Engineer: The target is an acyl dehydratase from Eubacteriales: MKHLWDYQVNDSLPSREWWPTDLQLRQYAEASGDFNPIHLDEAFARKAGFDGIIAHGMLTMAQLGAMLTDWISEEGTLKSFEVRFKNMVRVGERIVFSGYIKDALSDAVKCDLIVTKANGEEVLTGSAEVSFKTKDSFRGNNINA

The starting design is a 63-residue minibinder: MDTSITFNAKEYIRYFVAFAALVAARGLNTDEALEELARRFPGAEEFRRELLERFRRASDDYF

Predicted structure:
């Protein structure tokens, strides 16, 4: 098991894969209130110039957020999160969420994040800062609560 | 053309990201997600309106 504080500069974060579905987009539209037909109506999306229905950008960002929260677990706190939107994602595409340690500080790490299509095209880029919750386990001593 | 989203309030950011993940990855509606969020992070309850309002506004800001 690898703890947050064991990650070193250039180490990769655990990756995540996602295939957007029509059902996910419809559910997200209901939750967010974003019913733009480029996310729901294939004929409309194609007329608008896309190669089919595209996922909400915020849905893709939220999947990246889920990768972070799963990785951080109970060991840390997300202190900052920034995302840049590069390209749209179509329903049915395989989307890969990944990242690496940019800086390793004594009680925190900074990460660069990337979301790509199977062919390597960038969908999102981002960064995050994660602080560690406990420092007592780092000293090699167990201190009972 | 790049569009970037930055979340500056540290305590708020962890709640917002967790909330969005519950909706997106767990398929919860907003009521379900807010209930689960409050269960895991009791301090998030005071941000309930802001989380929902920001979540909906962010969708309007990007396709």
């Amino acid at each position: 098991m690898k703890h947050l504080w064991d990650y070193q500069v250039n180490d990769s974060l655990p990756s995540r894969e996602w295939w957007p579905t029509d059902l996910q987009l419809r559910q997200y539209a209901e939750a967010s209130g974003d019913f733009n037909p480029i996310h729901l109506d294939e004929a409309f999306a194609r007329k608008a110039g896309f190669d089919g229905i595209i996922a909400h950008g915020m849905l893709t960002m939220a999947q990246l957020g889920a990768m972070l929260t799963d990785w951080i677990s109970e060991e840390g706190t997300l202190k900052s999160f920034e995302v840049r939107f590069k390209n749209m994602v179509r329903v049915g595409e395989r989307i890969v969420f990944s990242g690496y340690i940019k800086d390793a500080l004594s009680d925190a790490v900074k990460c660069d994040l990337i979301v790509t299509k199977a062919n390597g095209e960038e969908v999102l880029t981002g960064s995050a800062e994660v602080s560690f919750k406990t420092k007592d386990s780092f000293r090699g001593n167990n201190i009972n609560a | 053309m790049d569009t970037s989203i930055t979340f500056n309030a540290k305590e708020y950011i962890r709640y917002f990201v967790a909330f969005a993940a519950l909706v997106a990855a767990r398929g919860l509606n907003t009521d379900e997600a807010l209930e689960e969020l409050a269960r895991r992070f009791p301090g998030a309850e005071e941000f309930r309106r802001e989380l929902l309002e920001r979540f909906r506004r962010a969708s309007d800001d990007y396709f």

Where do they meet?

Analyst: Every structure here is model-generated, and every binding effect is predicted from those structures, not measured. The binder's short strand pairs with the target's strand at V83. Its first helix lies across target F81, M58, A62 and A66, its second touches target A31, and its third helix and tail reach target Y28, S32, M58 and F85.

Engineer: The first round tries S59Q, in the binder's third helix. Is that variant going to bind worse?

Analyst: Yes, it is predicted to. The serine hydrogen-bonds to target Y28, and with glutamine the binder has no reliable placement. The longer side chain may not fit that spacing. The starting design remains the parent.

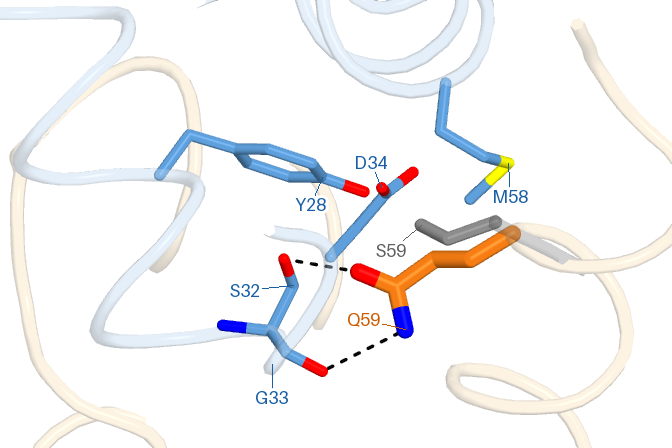
S59Q near target Y28, S32 and D34, with the old side chain gray, the new one orange and target residues blue. The close-ups each come from a single predicted structure, whose polar contacts are dashed; the text follows the consensus of the predictions, so the two can differ.

Engineer: Would you expect I5M/A20L/V23L, in the strand and first helix, to destabilise the complex?

Analyst: Yes, it is likely destabilised. In the parent, I5 pairs with target V83 and rests on F85, A20 grazes target A62, and V23 meets target Y28. The variant's pose is too uncertain to show which mutation is responsible.

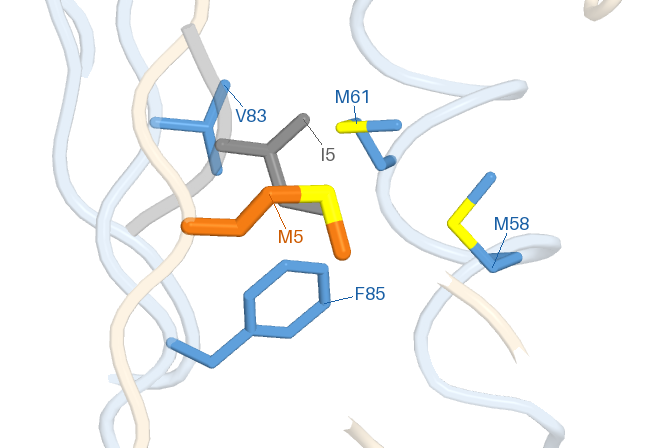
I5M with target M58, M61, V83 and F85.

Engineer: If D2E were the only difference from the parent, would binding remain the same?

Analyst: Yes, about the same in the prediction. This loop aspartate only brushes target F85, while the longer glutamate forms a salt bridge with target K86. Exposed charge pairs often add little because water competes for them. The mutation is not kept.

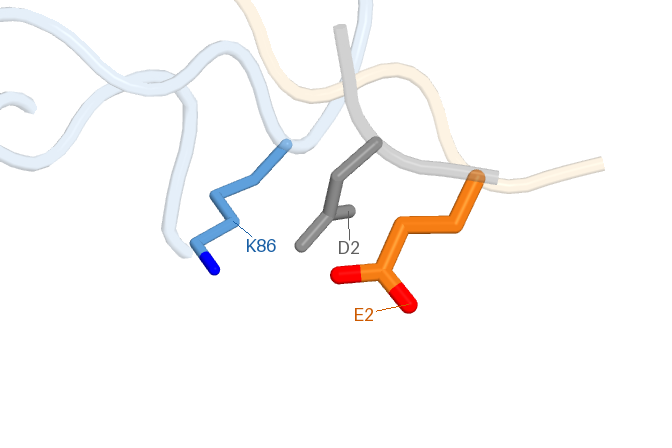
D2E beside target K86, with the old binder laid onto the new pose.

Engineer: Gain, loss or no change from F55H, in the third helix?

Analyst: A predicted loss. The phenylalanine lies against target Y28 and S32, and the histidine variant finds no convincing pose. This parent may depend on the larger, less polar ring to stay seated.

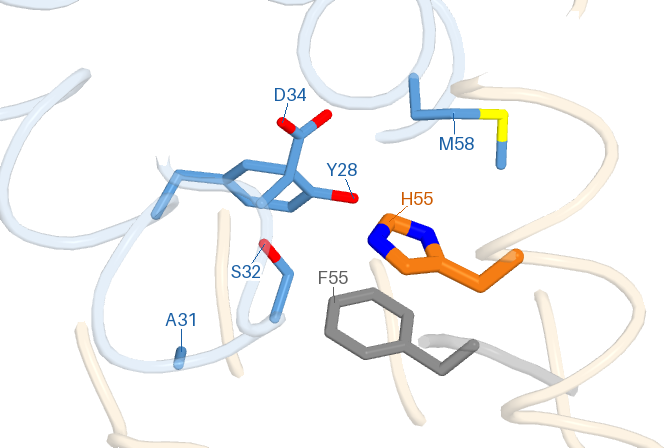
F55H with target Y28, S32 and M58.

Engineer: Does A20L alone disrupt association with the target?

Analyst: No, association is predicted to improve. Alanine scarcely reaches target A62, whereas leucine packs against both A62 and M58, probably filling a hydrophobic gap between the helices. The earlier triple therefore concealed a useful mutation. This becomes the parent.

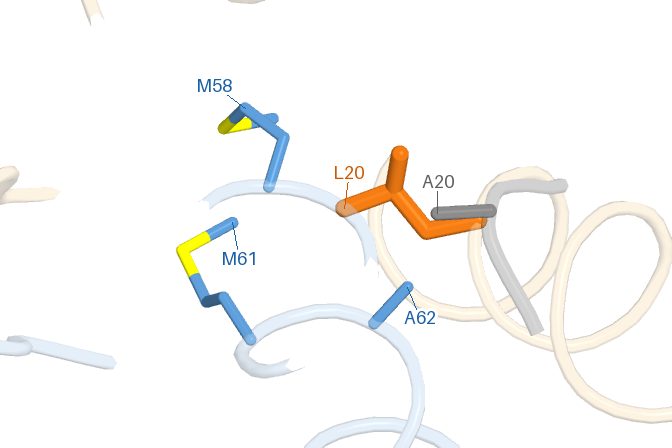
A20L with target M58, M61 and A62.

Engineer: What is the expected outcome of T3V/Y62W?

Analyst: Probably much weaker binding. Binder T3 makes a backbone hydrogen bond with target F85, and Y62, in the third helix, sits against target M58 and F85. Changing two neighbours of F85 may unsettle that patch, but without a trustworthy pose the cause is unclear.

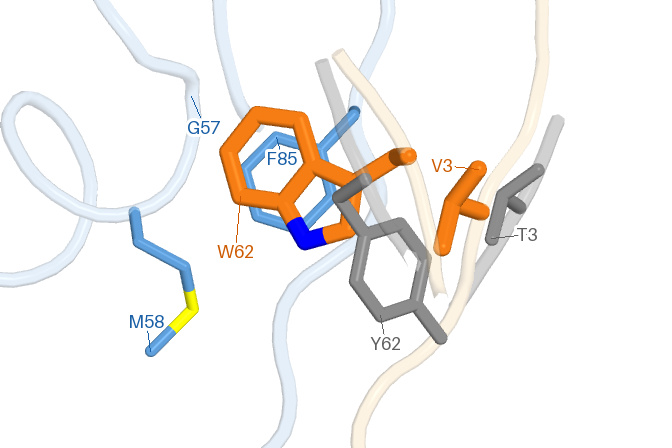
Y62W and T3V with target G57, M58 and F85.

Engineer: Is the T30Q/Y62W variant going to bind worse than the parent?

Analyst: Yes, worse in the model. T30, in the binder's second helix, packs against target A31, while glutamine only skims A31 and S32. The tryptophan keeps the tyrosine's contacts with target M58 and F85. Looser packing at binder position 30 could explain the loss, though neither mutation is isolated.

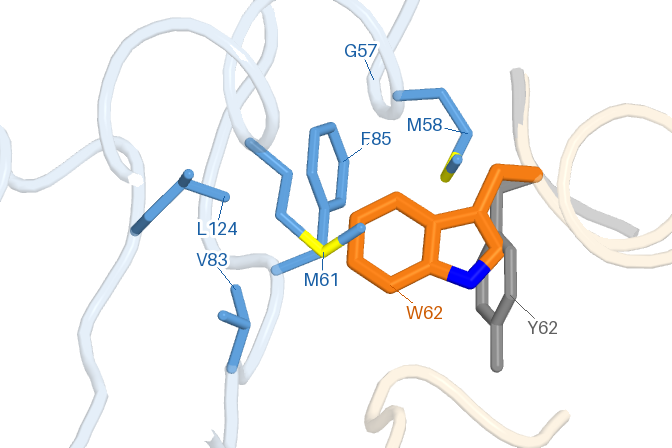
Y62W with target M58, F85 and their neighbours.

Engineer: Would you expect A25F, in the first helix, to destabilise the complex?

Analyst: No, it is likely stabilised. Alanine hardly reaches target R16, Q63 and A66, while phenylalanine covers A62, Q63 and A66. Nearby, binder L20 gains target M61, although binder A24 loses its hydrogen bond to target Q63 and some other packing goes. Burying the ring against the target helix plausibly outweighs those losses. A25F joins the parent.

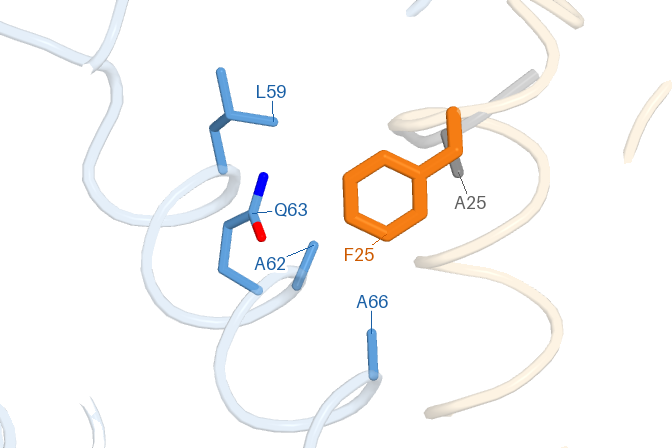
A25F with target A62, Q63 and A66, with the old binder laid onto the new pose.

Engineer: If K10P/Y62W were the only difference, would binding remain the same?

Analyst: No, predicted binding increases greatly. Proline, which often suits the start of a helix, packs against target K79 where lysine made only glancing contact. Binder Y62 rests on target F85 alone in this parent, but tryptophan settles among G57, M58, M61, V83, F85 and L124. Binder F7 also gains a backbone hydrogen bond with target F81.

Filling that hydrophobic pocket looks valuable, yet Y62W also appears in two losing variants, so any benefit may depend on its partner mutation or the parent. Both mutations carry forward and share the credit.

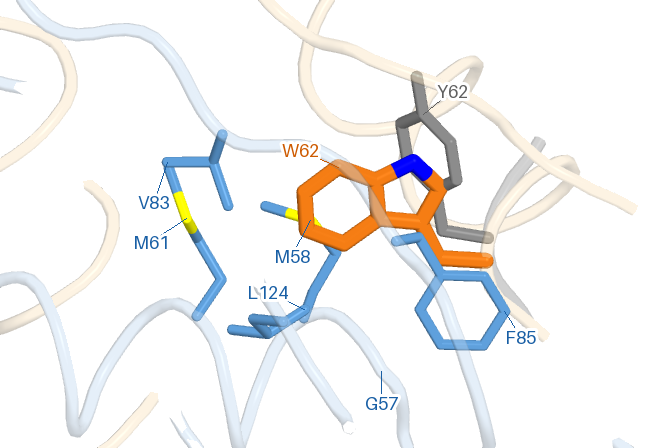
Y62W among target G57, M58, M61, V83, F85 and L124.

Engineer: Gain, loss or no change from P10G?

Analyst: A computed loss. Glycine trades the packing against target K79 for a backbone hydrogen bond to it, and binder W62 loses target L124. The new bond apparently cannot make up for the proline's contact surface and rigidity, so proline stays.

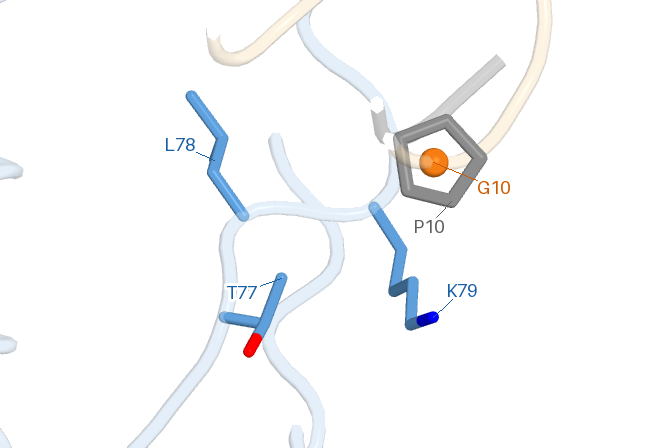
P10G with target T77, L78 and K79.

Engineer: On the current parent, does F55H disrupt association?

Analyst: No, modelled association is about unaffected. The phenylalanine now rests only on target S32, and histidine exchanges that for a hydrogen bond to target Y28. This mutation hurts the starting design, so firmer anchoring elsewhere may be what makes it tolerable here. The parent keeps F55.

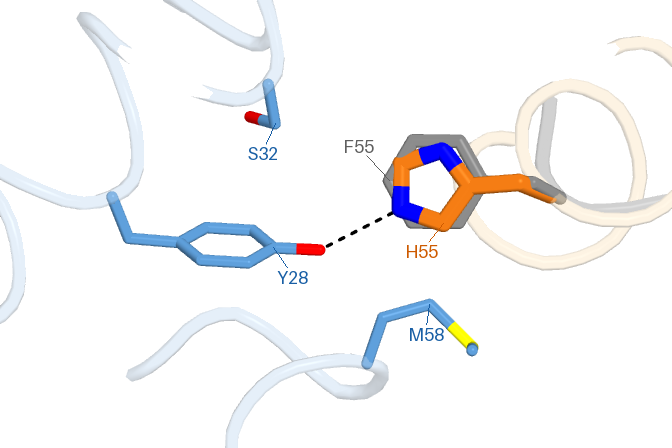
F55H beside target Y28, S32 and M58.

Engineer: What is the expected outcome of V23L by itself?

Analyst: Probably unchanged binding. Valine touches target A31 and S32, and leucine only A31. Meanwhile binder N29 gains packing against target A31, and binder T30 a backbone hydrogen bond to it. The exchange seems even, and the parent stands.

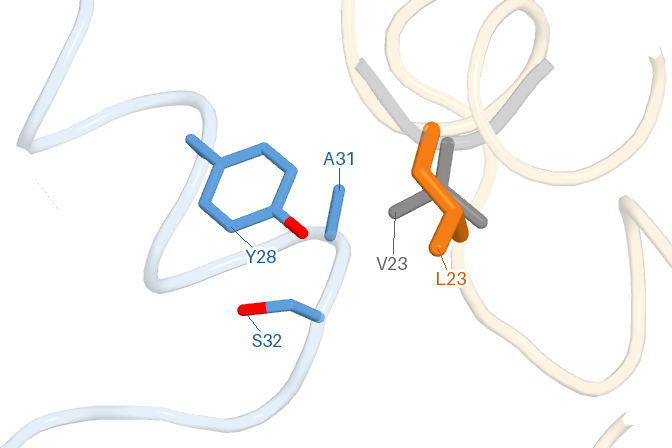
V23L with target Y28, A31 and S32.

Engineer: Is the I5M/A21K/V23L variant going to bind worse?

Analyst: No, it is predicted to bind better. A21, in the binder's first helix, has no steady contact, whereas lysine lies along target A66 and hydrogen-bonds to T69, a good use of a long carbon chain with a polar tip. Binder M5 keeps the backbone bond to target V83, and L23 behaves as in the previous round. Lysine is the plausible contributor, but its effect is not separated from the others. All three enter the parent.

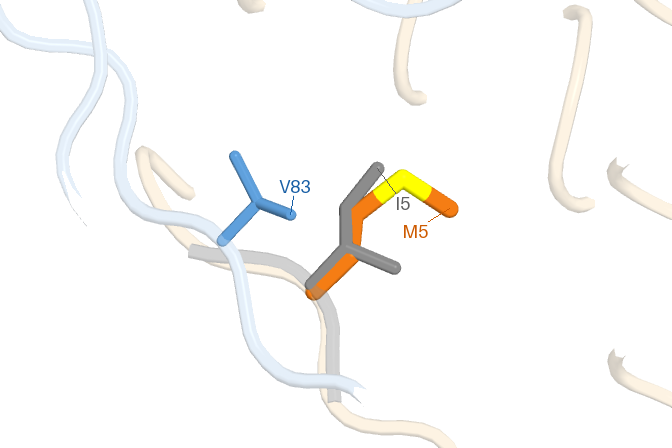
I5M beside target V83.

Engineer: Would you expect S4Y/F7R, both in the strand, to destabilise the complex?

Analyst: Yes, it is likely destabilised. Binder S4 rests on target R84, and F7 meets target F81 through both ring and backbone. Neither replacement holds a contact, and the backbone bonds from binder T3 and M5 to target F85 and V83 vanish too. The strand appears to peel away, perhaps because arginine suits that aromatic surface poorly, though the tyrosine may share the blame.

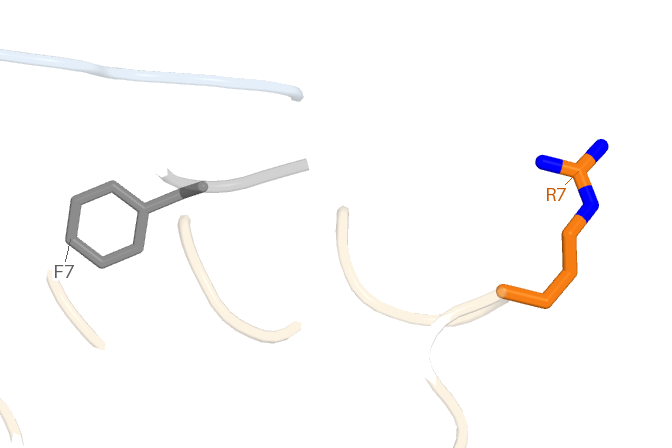
F7R, with the old binder laid onto the new pose and no target residue close enough to draw.

Engineer: With S4T/N8T as the only difference, would binding remain the same?

Analyst: Yes, it is expected to stay about level. Binder position 4 shifts from target R84 to E82, and binder T6 gains a hydrogen bond to E82. In the following loop, either residue at position 8 just grazes target K79 and S80. Threonine generally suits strands, but the added contacts bring no clear benefit, and neither mutation is kept.

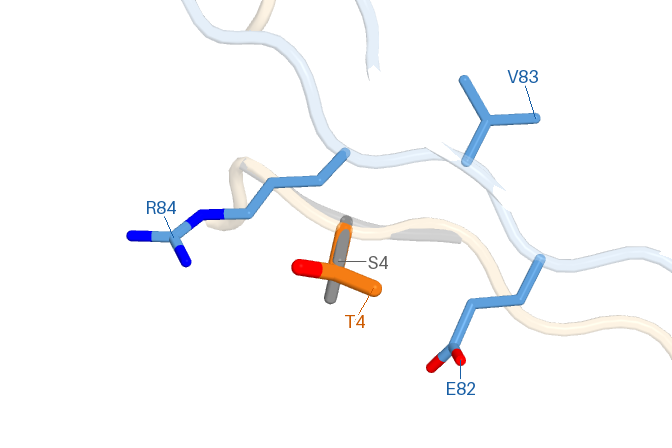
S4T with target E82, V83 and R84.

Engineer: Gain, loss or no change from L20I/A58V, in the first and third helices?

Analyst: A predicted loss. Isoleucine still meets target M58, M61 and A62, and valine still meets M58. However, binder W62 loses target M58, and binder F63 loses target F85. Both new side chains branch next to the backbone, which is less comfortable in a helix and may displace the binder's tail.

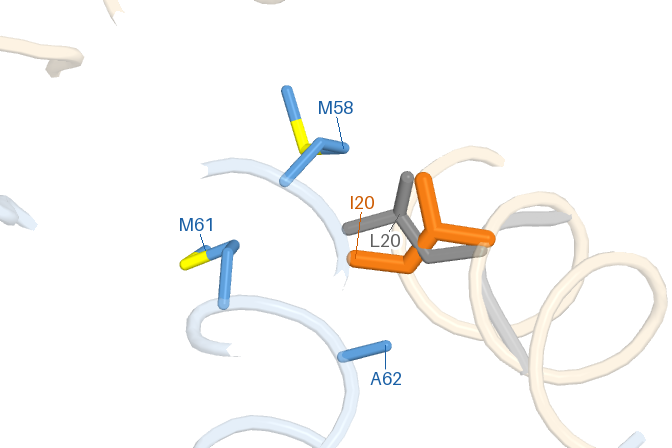
L20I with target M58, M61 and A62.

Engineer: Does F55L disrupt association?

Analyst: Yes, association is predicted to weaken. In this parent the phenylalanine spans target S32 and M58, while leucine merely brushes Y28, and binder N29 loses target A31. Hydrophobicity alone seems insufficient. A flat ring may matter, although histidine's is tolerated on only one of the two parents tried.

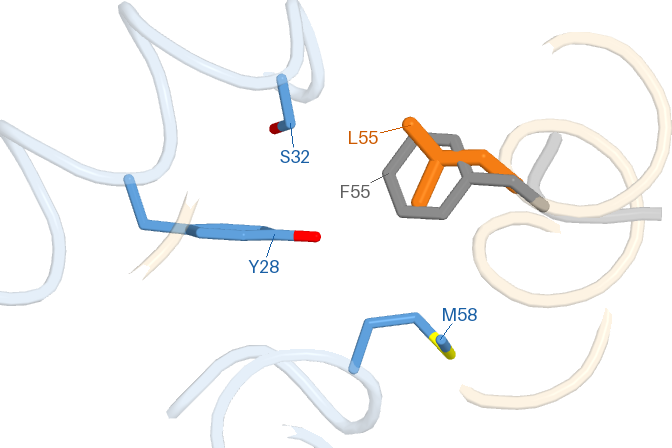
F55L with target Y28, S32 and M58.

Engineer: Which design is best overall?

Analyst: The one carrying I5M/K10P/A20L/A21K/V23L/A25F/Y62W, predicted to bind far better than the start, with a confidently modelled interface: MDTSMTFNAPEYIRYFVAFLKLLAFRGLNTDEALEELARRFPGAEEFRRELLERFRRASDDWF

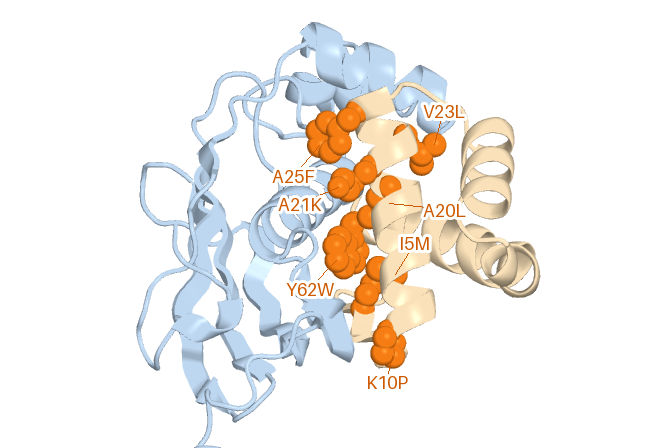
The final complex, with the target pale blue, the binder pale orange and side chains that differ from the start as orange spheres.

Engineer: What does this target want from a binder?

Analyst: The predictions favor hydrophobic bulk along the target helix from M58 to A66, most clearly leucine at binder position 20 and phenylalanine at 25. They also favor tryptophan at 62, in the pocket between that helix and target V83 and F85, together with proline at 10 against target K79. Lysine at 21, reaching target T69, is likewise supported only in combination. The binder's backbone at 3, 5 and 7 should stay paired with target F85, V83 and F81, and phenylalanine is the safest choice at 7 and 55.

They disfavor glycine at binder position 10, leucine at 55 and, on the starting design, glutamine at 59. The pairs S4Y/F7R, L20I/A58V, T3V/Y62W and T30Q/Y62W also fare poorly on their parents. An extra salt bridge or hydrogen bond at the rim is not enough by itself to improve predicted binding.